Client: What is the starting design, and how does it sit on its target?

Consultant: It is a 66-residue minibinder against a DUF2249 domain-containing protein from an Ignavibacteriota bacterium. Every structure and binding outcome here is computed, with no measurement behind it.

Client: The target sequence is: MAINKITFDHRLNQGDYEAEKIFNTYKKINEGDEIALLTKSDPKKLYYKLFSKTRGSFHWVPLKEGPNEWKVIIEKSLTI

The starting binder is: MEEDELSEEEFARLLLKNPDFLRRIARTRRRLASNPRFRRYYARLGSLSSDEAVEFVKFLMEWDAD

Backbone model:
Amino acid sequence: MAINKITFDHRLNQGDYEAEKIFNTYKKINEGDEIALLTKSDPKKLYYKLFSKTRGSFHWVPLKEGPNEWKVIIEKSLTI
Amino acid sequence: MEEDELSEEEFARLLLKNPDFLRRIARTRRRLASNPRFRRYYARLGSLSSDEAVEFVKFLMEWDAD
């Protein structure tokens, strides 16, 4: 099975509903798979929410940290 | 994985030793270097009680708004 990378481009979207969609996707992907997140602001709420829901079982890899664009890779780990 | 959330104590304990969190708040730590409340907790980071860890994490997350 190839490593999957699923991209969420929220630079044109807003709102907290994106956290739930990302969490649902995170539940479905395999260890080593990646979620790429693109936003116009720091996805701080998502980080803490996902941390709480997964017991911190992911790696949070920032590739760009503003000020106009944020890009983060969320890598799934099954070491809980 | 369910919708269960960590208790405040578990959340704080896990967060304070998580490398991604520590990296995320590096800028906040630099901004707070002279802050008395930050220095009080950070000087004893490895020996905080559960209540102290919860308070420290709440403080750090509040400042992580920048």
């Amino acid at each position: 099975m190839a490593i999957n990378k699923i991209t969420f481009d929220h630079r044109l979207n807003q709102g907290d509903y994106e956290a739930e969609k990302i969490f649902n996707t995170y539940k479905k992907i395999n260890e080593g798979d990646e979620i790429a997140l693109l936003t116009k602001s720091d996805p701080k709420k998502l980080y803490y929410k996902l941390f709480s829901k997964t017991r911190g079982s992911f790696h949070w890899v920032p590739l760009k940290e503003g000020p106009n664009e944020w890009k983060v890779i969320i890598e799934k780990s099954l070491t809980i | 994985m369910e919708e269960d959330e960590l208790s405040e104590e578990e959340f704080a304990r896990l967060l304070l030793k998580n490398p991604d969190f520590l990296r995320r708040i590096a800028r906040t730590r630099r901004r707070l270097a002279s802050n008395p409340r930050f220095r009080r907790y950070y000087a004893r980071l490895g020996s905080l009680s559960s209540d102290e860890a919860v308070e420290f994490v709440k403080f750090l997350m509040e400042w992580d708004a920048d």

Consultant: The binder's L6, F11, L14, L15, N18 and F21 cover a target surface formed by Y47, Y48, F51, S52 and R55. From its second helix, D20 hydrogen-bonds to the backbone of target W60, and R24 forms a salt bridge with target D42. Binder M61 and D64 meet target Y48.

Client: What happens with M1S, E3F and L14R together?

Consultant: This mutant outperforms the start in silico and becomes the baseline. Position 1 stays off the target. In the opening loop, E3 only grazes target K53, whereas F3 lies against target F23, Y26, K27 and T54. In the first helix, R14 keeps the leucine's contact with target F51 and hydrogen-bonds to the backbone of target R55, despite their like charges. The three changes share the credit.

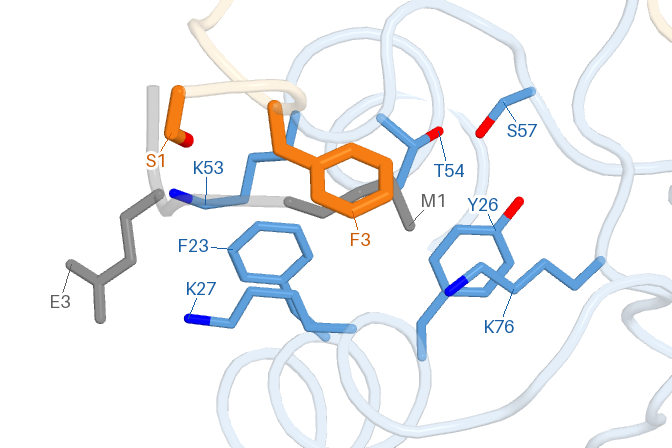
E3F and M1S near target F23, Y26, K27, K53 and T54, with the old binder laid onto the new pose, old side chains gray, new ones orange and target residues blue. In every panel, a dashed line is a polar contact in that particular model; the text goes by what most predictions agree on, which may be fewer bonds.

Client: And K58R, in the fourth helix?

Consultant: Computed binding is essentially unchanged, so the baseline stays. Both side chains are positive, and neither makes lasting contact with the target.

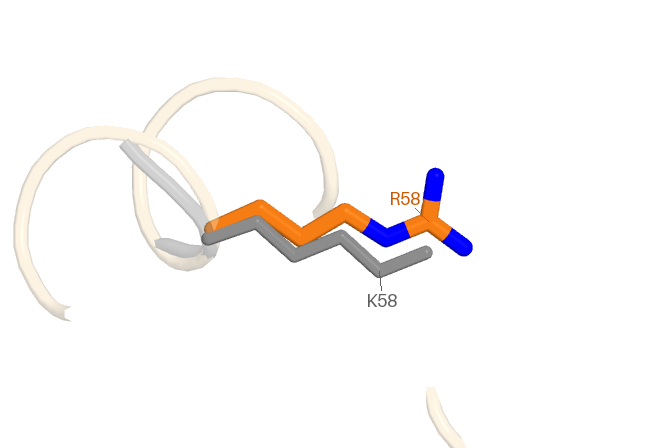
K58R, with no target residue near enough to draw.

Client: What about R24Y?

Consultant: Computed binding goes down sharply. Arginine pairs with target D42 and rests against K44 and Y47, while tyrosine keeps only the K44 contact. Binder N18 also loses its hydrogen bond to target Y47. Leaving the acidic D42 without its partner may be the main cost.

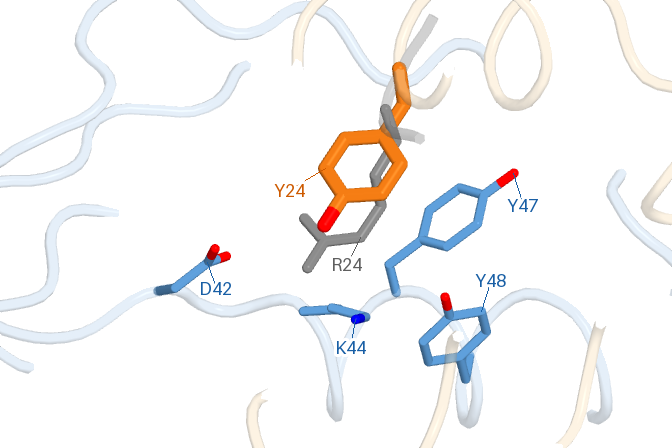
R24Y with target D42, K44, Y47 and Y48.

Client: How do L6Q, R23Q and R24G fare together?

Consultant: They underperform badly in silico, and no reliable bound arrangement emerges. In the baseline, L6 lies on target F51 and R55, and R23 only brushes target W60. Glycine at 24 cannot bridge to target D42. Lost packing and lost charge pairing could both contribute.

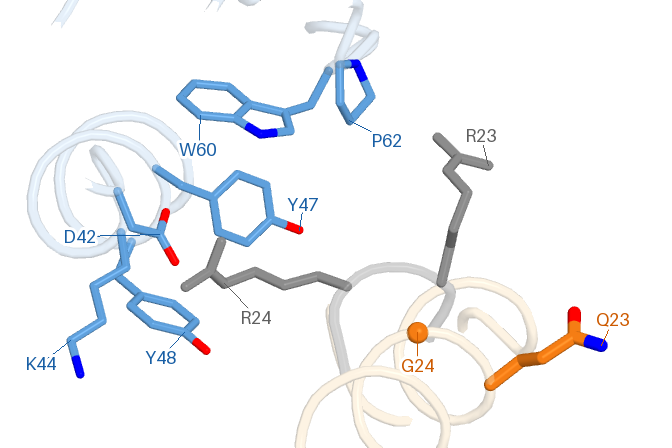
R24G and R23Q laid onto the baseline pose, near target D42, K44, Y47 and W60.

Client: What does R14Q do?

Consultant: It is computed to be neutral, and the baseline keeps R14. Glutamine still rests on target F51, giving up both the hydrogen bond to target R55 and the like-charge encounter there. Those effects may cancel, or both may be small.

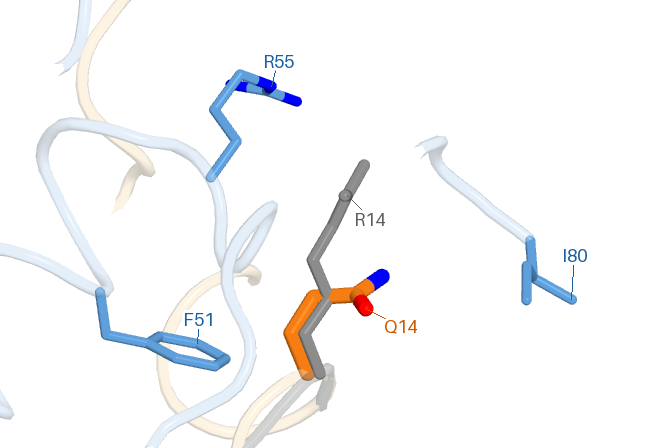
R14Q with target F51, R55 and I80.

Client: And D20E with R24K and M61F?

Consultant: The modelled interface deteriorates severely, leaving the binder's placement uncertain. The charges are preserved, but shapes change at the residues meeting target W60, D42 and Y48. These sites may need a particular reach, though no single change can be blamed.

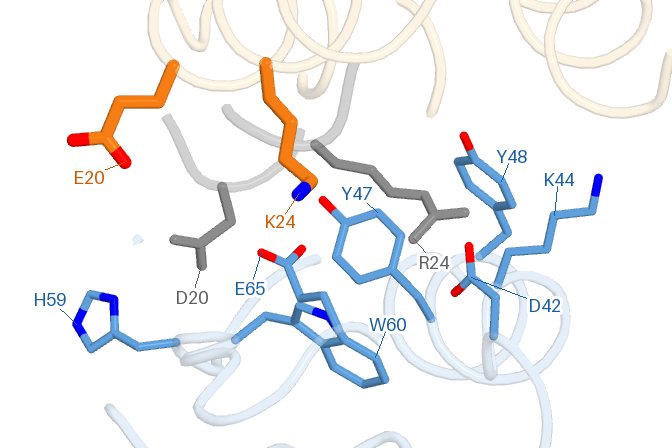
R24K and D20E laid onto the baseline pose, near target D42, K44, H59 and W60.

Client: What about F3N, R14Q and R23M?

Consultant: The combination is computed to be strongly unfavorable. N3 leaves the patch around target F23 and Y26, Q14 retains only target F51, and M23 loses a faint touch on target W60. A new salt bridge from binder R27 to target E65 does not compensate. Since R14Q is neutral alone, the other changes or their combination probably account for the drop.

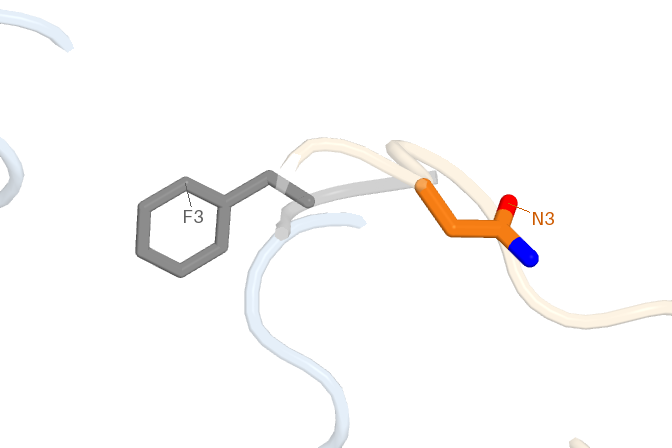
F3N, with the old binder laid onto the new pose and no target residue near enough to draw.

Client: And F3M alone?

Consultant: Computed binding holds level, and F3 stays. Methionine merely skims target K53, abandoning the phenylalanine's patch. That aromatic packing therefore looks dispensable, and its loss is unlikely to explain the previous mutant by itself.

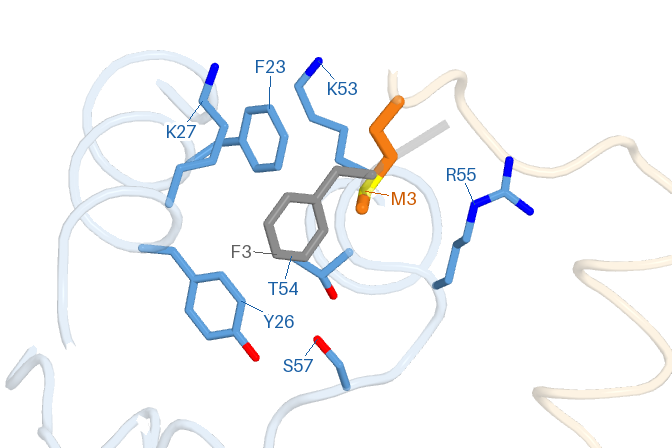
F3M with target F23, Y26, K27, K53 and T54.

Client: What comes of F11T, in the first helix?

Consultant: The modelled interface improves, and this mutant becomes the baseline. Phenylalanine lies on target Y48, F51 and S52. Threonine gives up F51 but keeps the others and hydrogen-bonds to S52, as binder E5 now does too. Although binder L15 and F21 lose some packing, a compact polar residue seems to suit the small target serine.

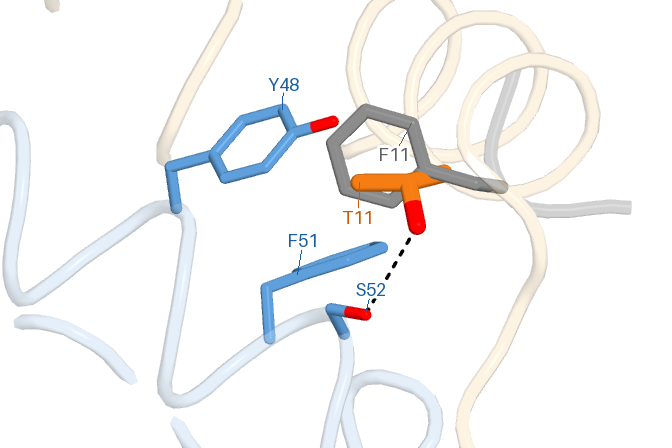
F11T with target Y48, F51 and S52.

Client: How about F59M?

Consultant: It underperforms by a wide margin in silico. Neither residue has a stable target contact, so nothing direct explains this. Binder L6 loses its packing on target F51, and T11 shifts from target Y48 to F51. F59 may support the binder's own fold.

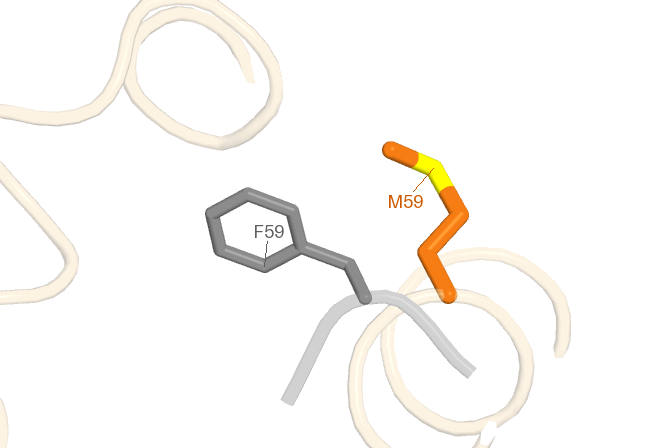
F59M, with no target residue near enough to draw.

Client: And T11S?

Consultant: Computed binding falls steeply. Serine retains a hydroxyl, yet loses the hydrogen bond to target S52 and the packing on Y48. Binder R27's salt bridge to target E65 also goes. Threonine's methyl group probably supplies packing and orients the hydroxyl, so being small and polar is not enough.

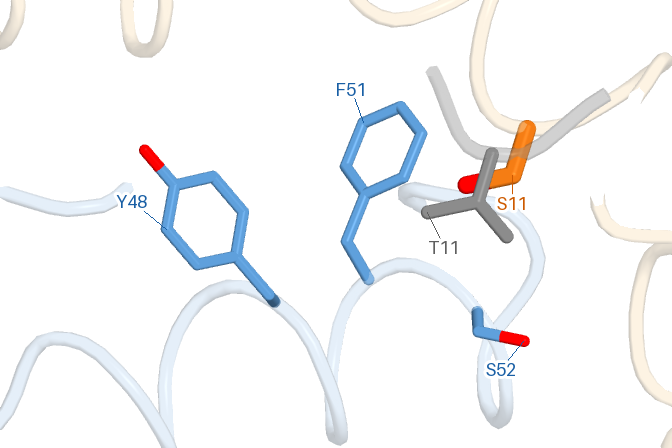
T11S with target Y48, F51 and S52.

Client: What does E62I do, in the fourth helix?

Consultant: It is computed to be very unfavorable. Glutamate only grazes target K44, and isoleucine makes no lasting contact. Binder L6 and T11 each lose a hydrogen bond to target S52. An acid may help near this lysine-rich surface, but so faint a contact hardly explains the drop.

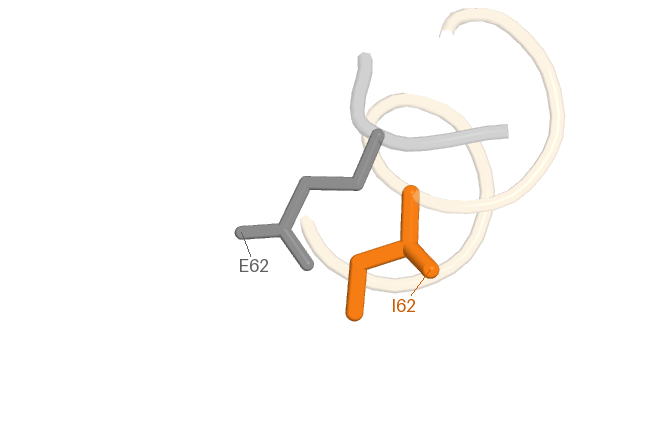
E62I, with no target residue near enough to draw.

Client: What about R24Y together with A33S and E62D?

Consultant: This mutant roughly matches the baseline in silico and is not carried forward. Here Y24 hydrogen-bonds to target D42 and rests on K44. S33 stays off the target, while D62 remains acidic and brushes target K45. Keeping a polar link to D42 may be why tyrosine is tolerated this time, although both the baseline and the accompanying changes differ.

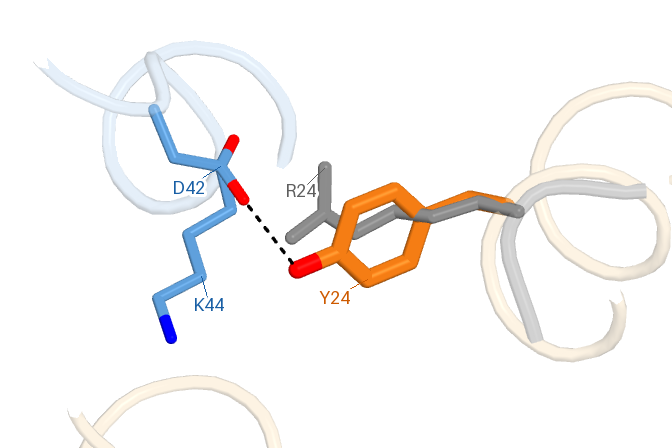
R24Y with target D42 and K44.

Client: And N18V, R24D and M61I?

Consultant: The modelled interface deteriorates drastically, with no dependable docking. Valine cannot make N18's hydrogen bond to target Y47, aspartate at 24 would face the like-charged target D42, and isoleucine reshapes the contact with target K44 and Y48. Any of these could matter.

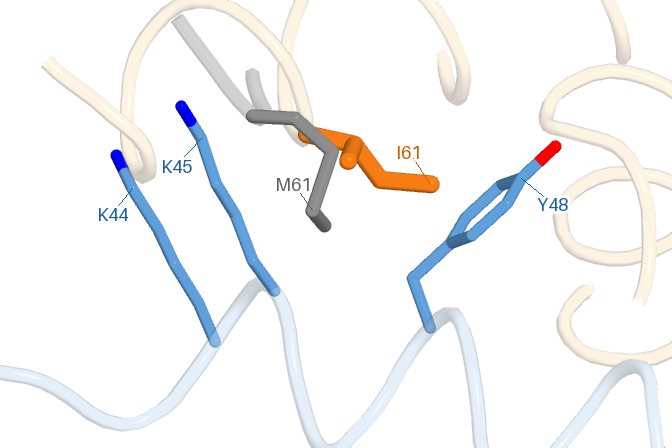
M61I laid onto the baseline pose, with target K44, K45 and Y48.

Client: How does L6Q fare on its own?

Consultant: Computed binding goes down a long way. Leucine lies against target F51, S52 and R55. Glutamine keeps the backbone pairing with S52 and adds a hydrogen bond to F51's backbone, but packs only on R55. Binder T11 also loses its bond to target S52. Hydrophobic cover here seems worth more than a new polar bond.

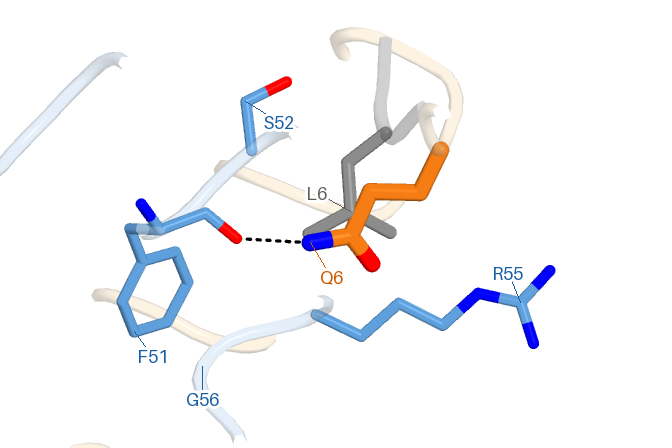
L6Q with target F51, S52, R55 and G56.

Client: What about E5K, D20A and R27E?

Consultant: Together they are computed to be highly unfavorable, and the binder finds no convincing position. The charge reversals would turn E5's salt bridge with target K53, and R27's with target E65, into repulsions. Alanine also lacks D20's hydrogen-bonding group for target W60. Their separate costs are unknown.

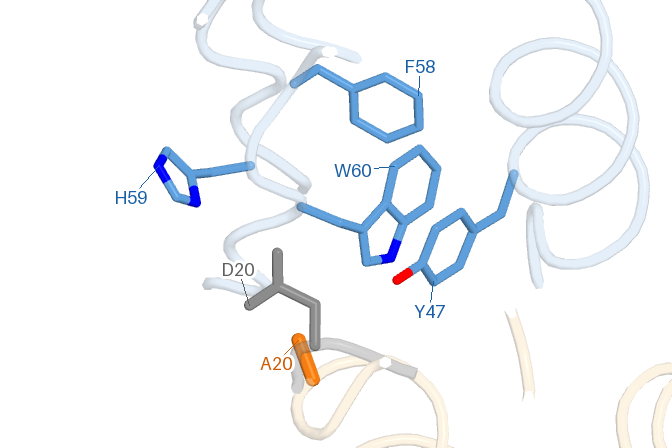
D20A laid onto the baseline pose, with target Y47, F58, H59 and W60.

Client: And D4E, in the opening loop?

Consultant: Computed binding stays about where it is, so D4 remains. Either residue hydrogen-bonds to target R55 through its own backbone, which probably makes side-chain length unimportant. Binder T11's bond to target S52 disappears without an evident penalty, so that bond may be only part of threonine's value.

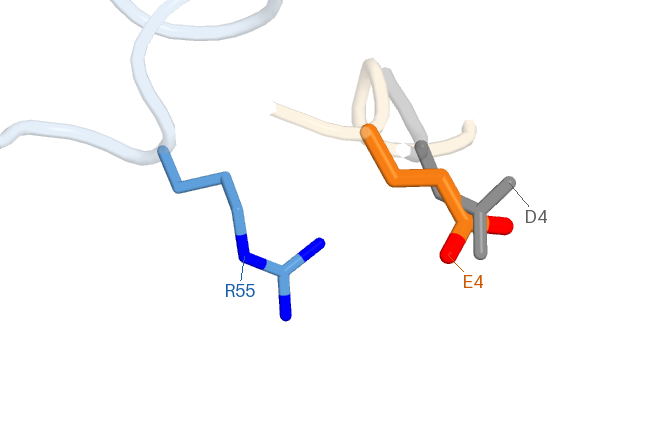
D4E with target R55.

Client: What happens with E5D, L15Y and R27K?

Consultant: The mutant underperforms heavily in silico, with no trustworthy placement. Shorter side chains at 5 and 27 might miss target K53 and E65, and tyrosine could crowd target Y48 and F51, where L15 fits. The changes cannot be judged separately.

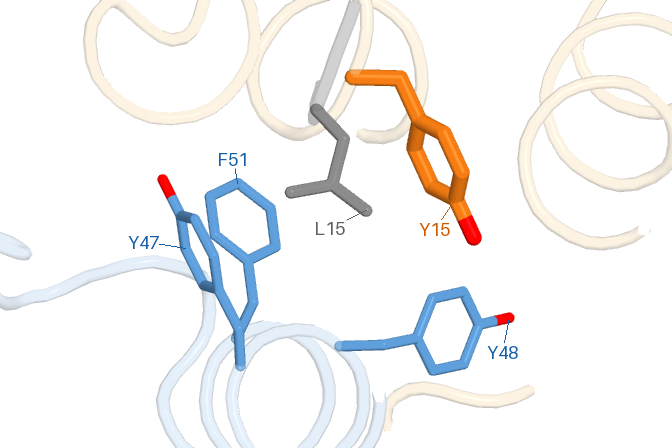
L15Y laid onto the baseline pose, with target Y47, Y48 and F51.

Client: Which design comes out best overall?

Consultant: The one carrying M1S, E3F, F11T and L14R. It far outperforms the start in silico, and its interface is predicted with confidence. Its sequence is: SEFDELSEEETARRLLKNPDFLRRIARTRRRLASNPRFRRYYARLGSLSSDEAVEFVKFLMEWDAD

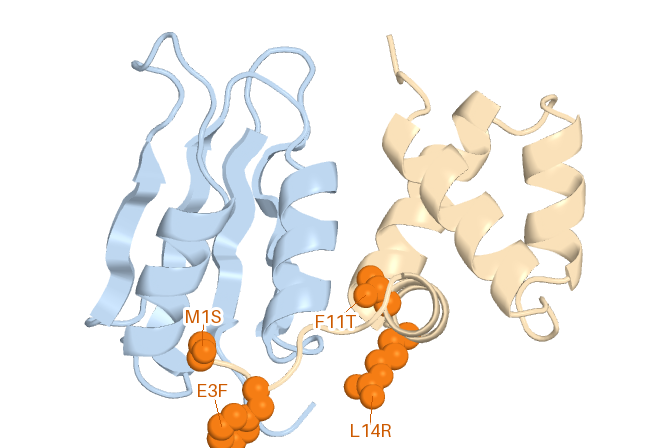
The final complex, with the target pale blue, the binder pale orange and side chains that differ from the start as orange spheres.

Client: So what does this target want from a binder?

Consultant: The predictions favor cover over target Y47, Y48 and F51, supplied by binder L6, L15, N18, F21 and M61, with polar bonds around it. The clearest preferences are leucine over glutamine at binder position 6, and threonine over phenylalanine or serine at 11, beside target S52. Position 24 appears to need a partner for target D42, with arginine the safer choice. Binder E5 opposite target K53, D20 at target W60 and R27 opposite target E65 look worth keeping, though the evidence comes only from combined changes.

Binder positions 3, 4, 14 and 58 tolerate at least some substitution. The predictions argue against reversing paired charges, assuming that similar side chains are interchangeable, or treating binder F59 and the acid at 62 as expendable because they scarcely reach the target.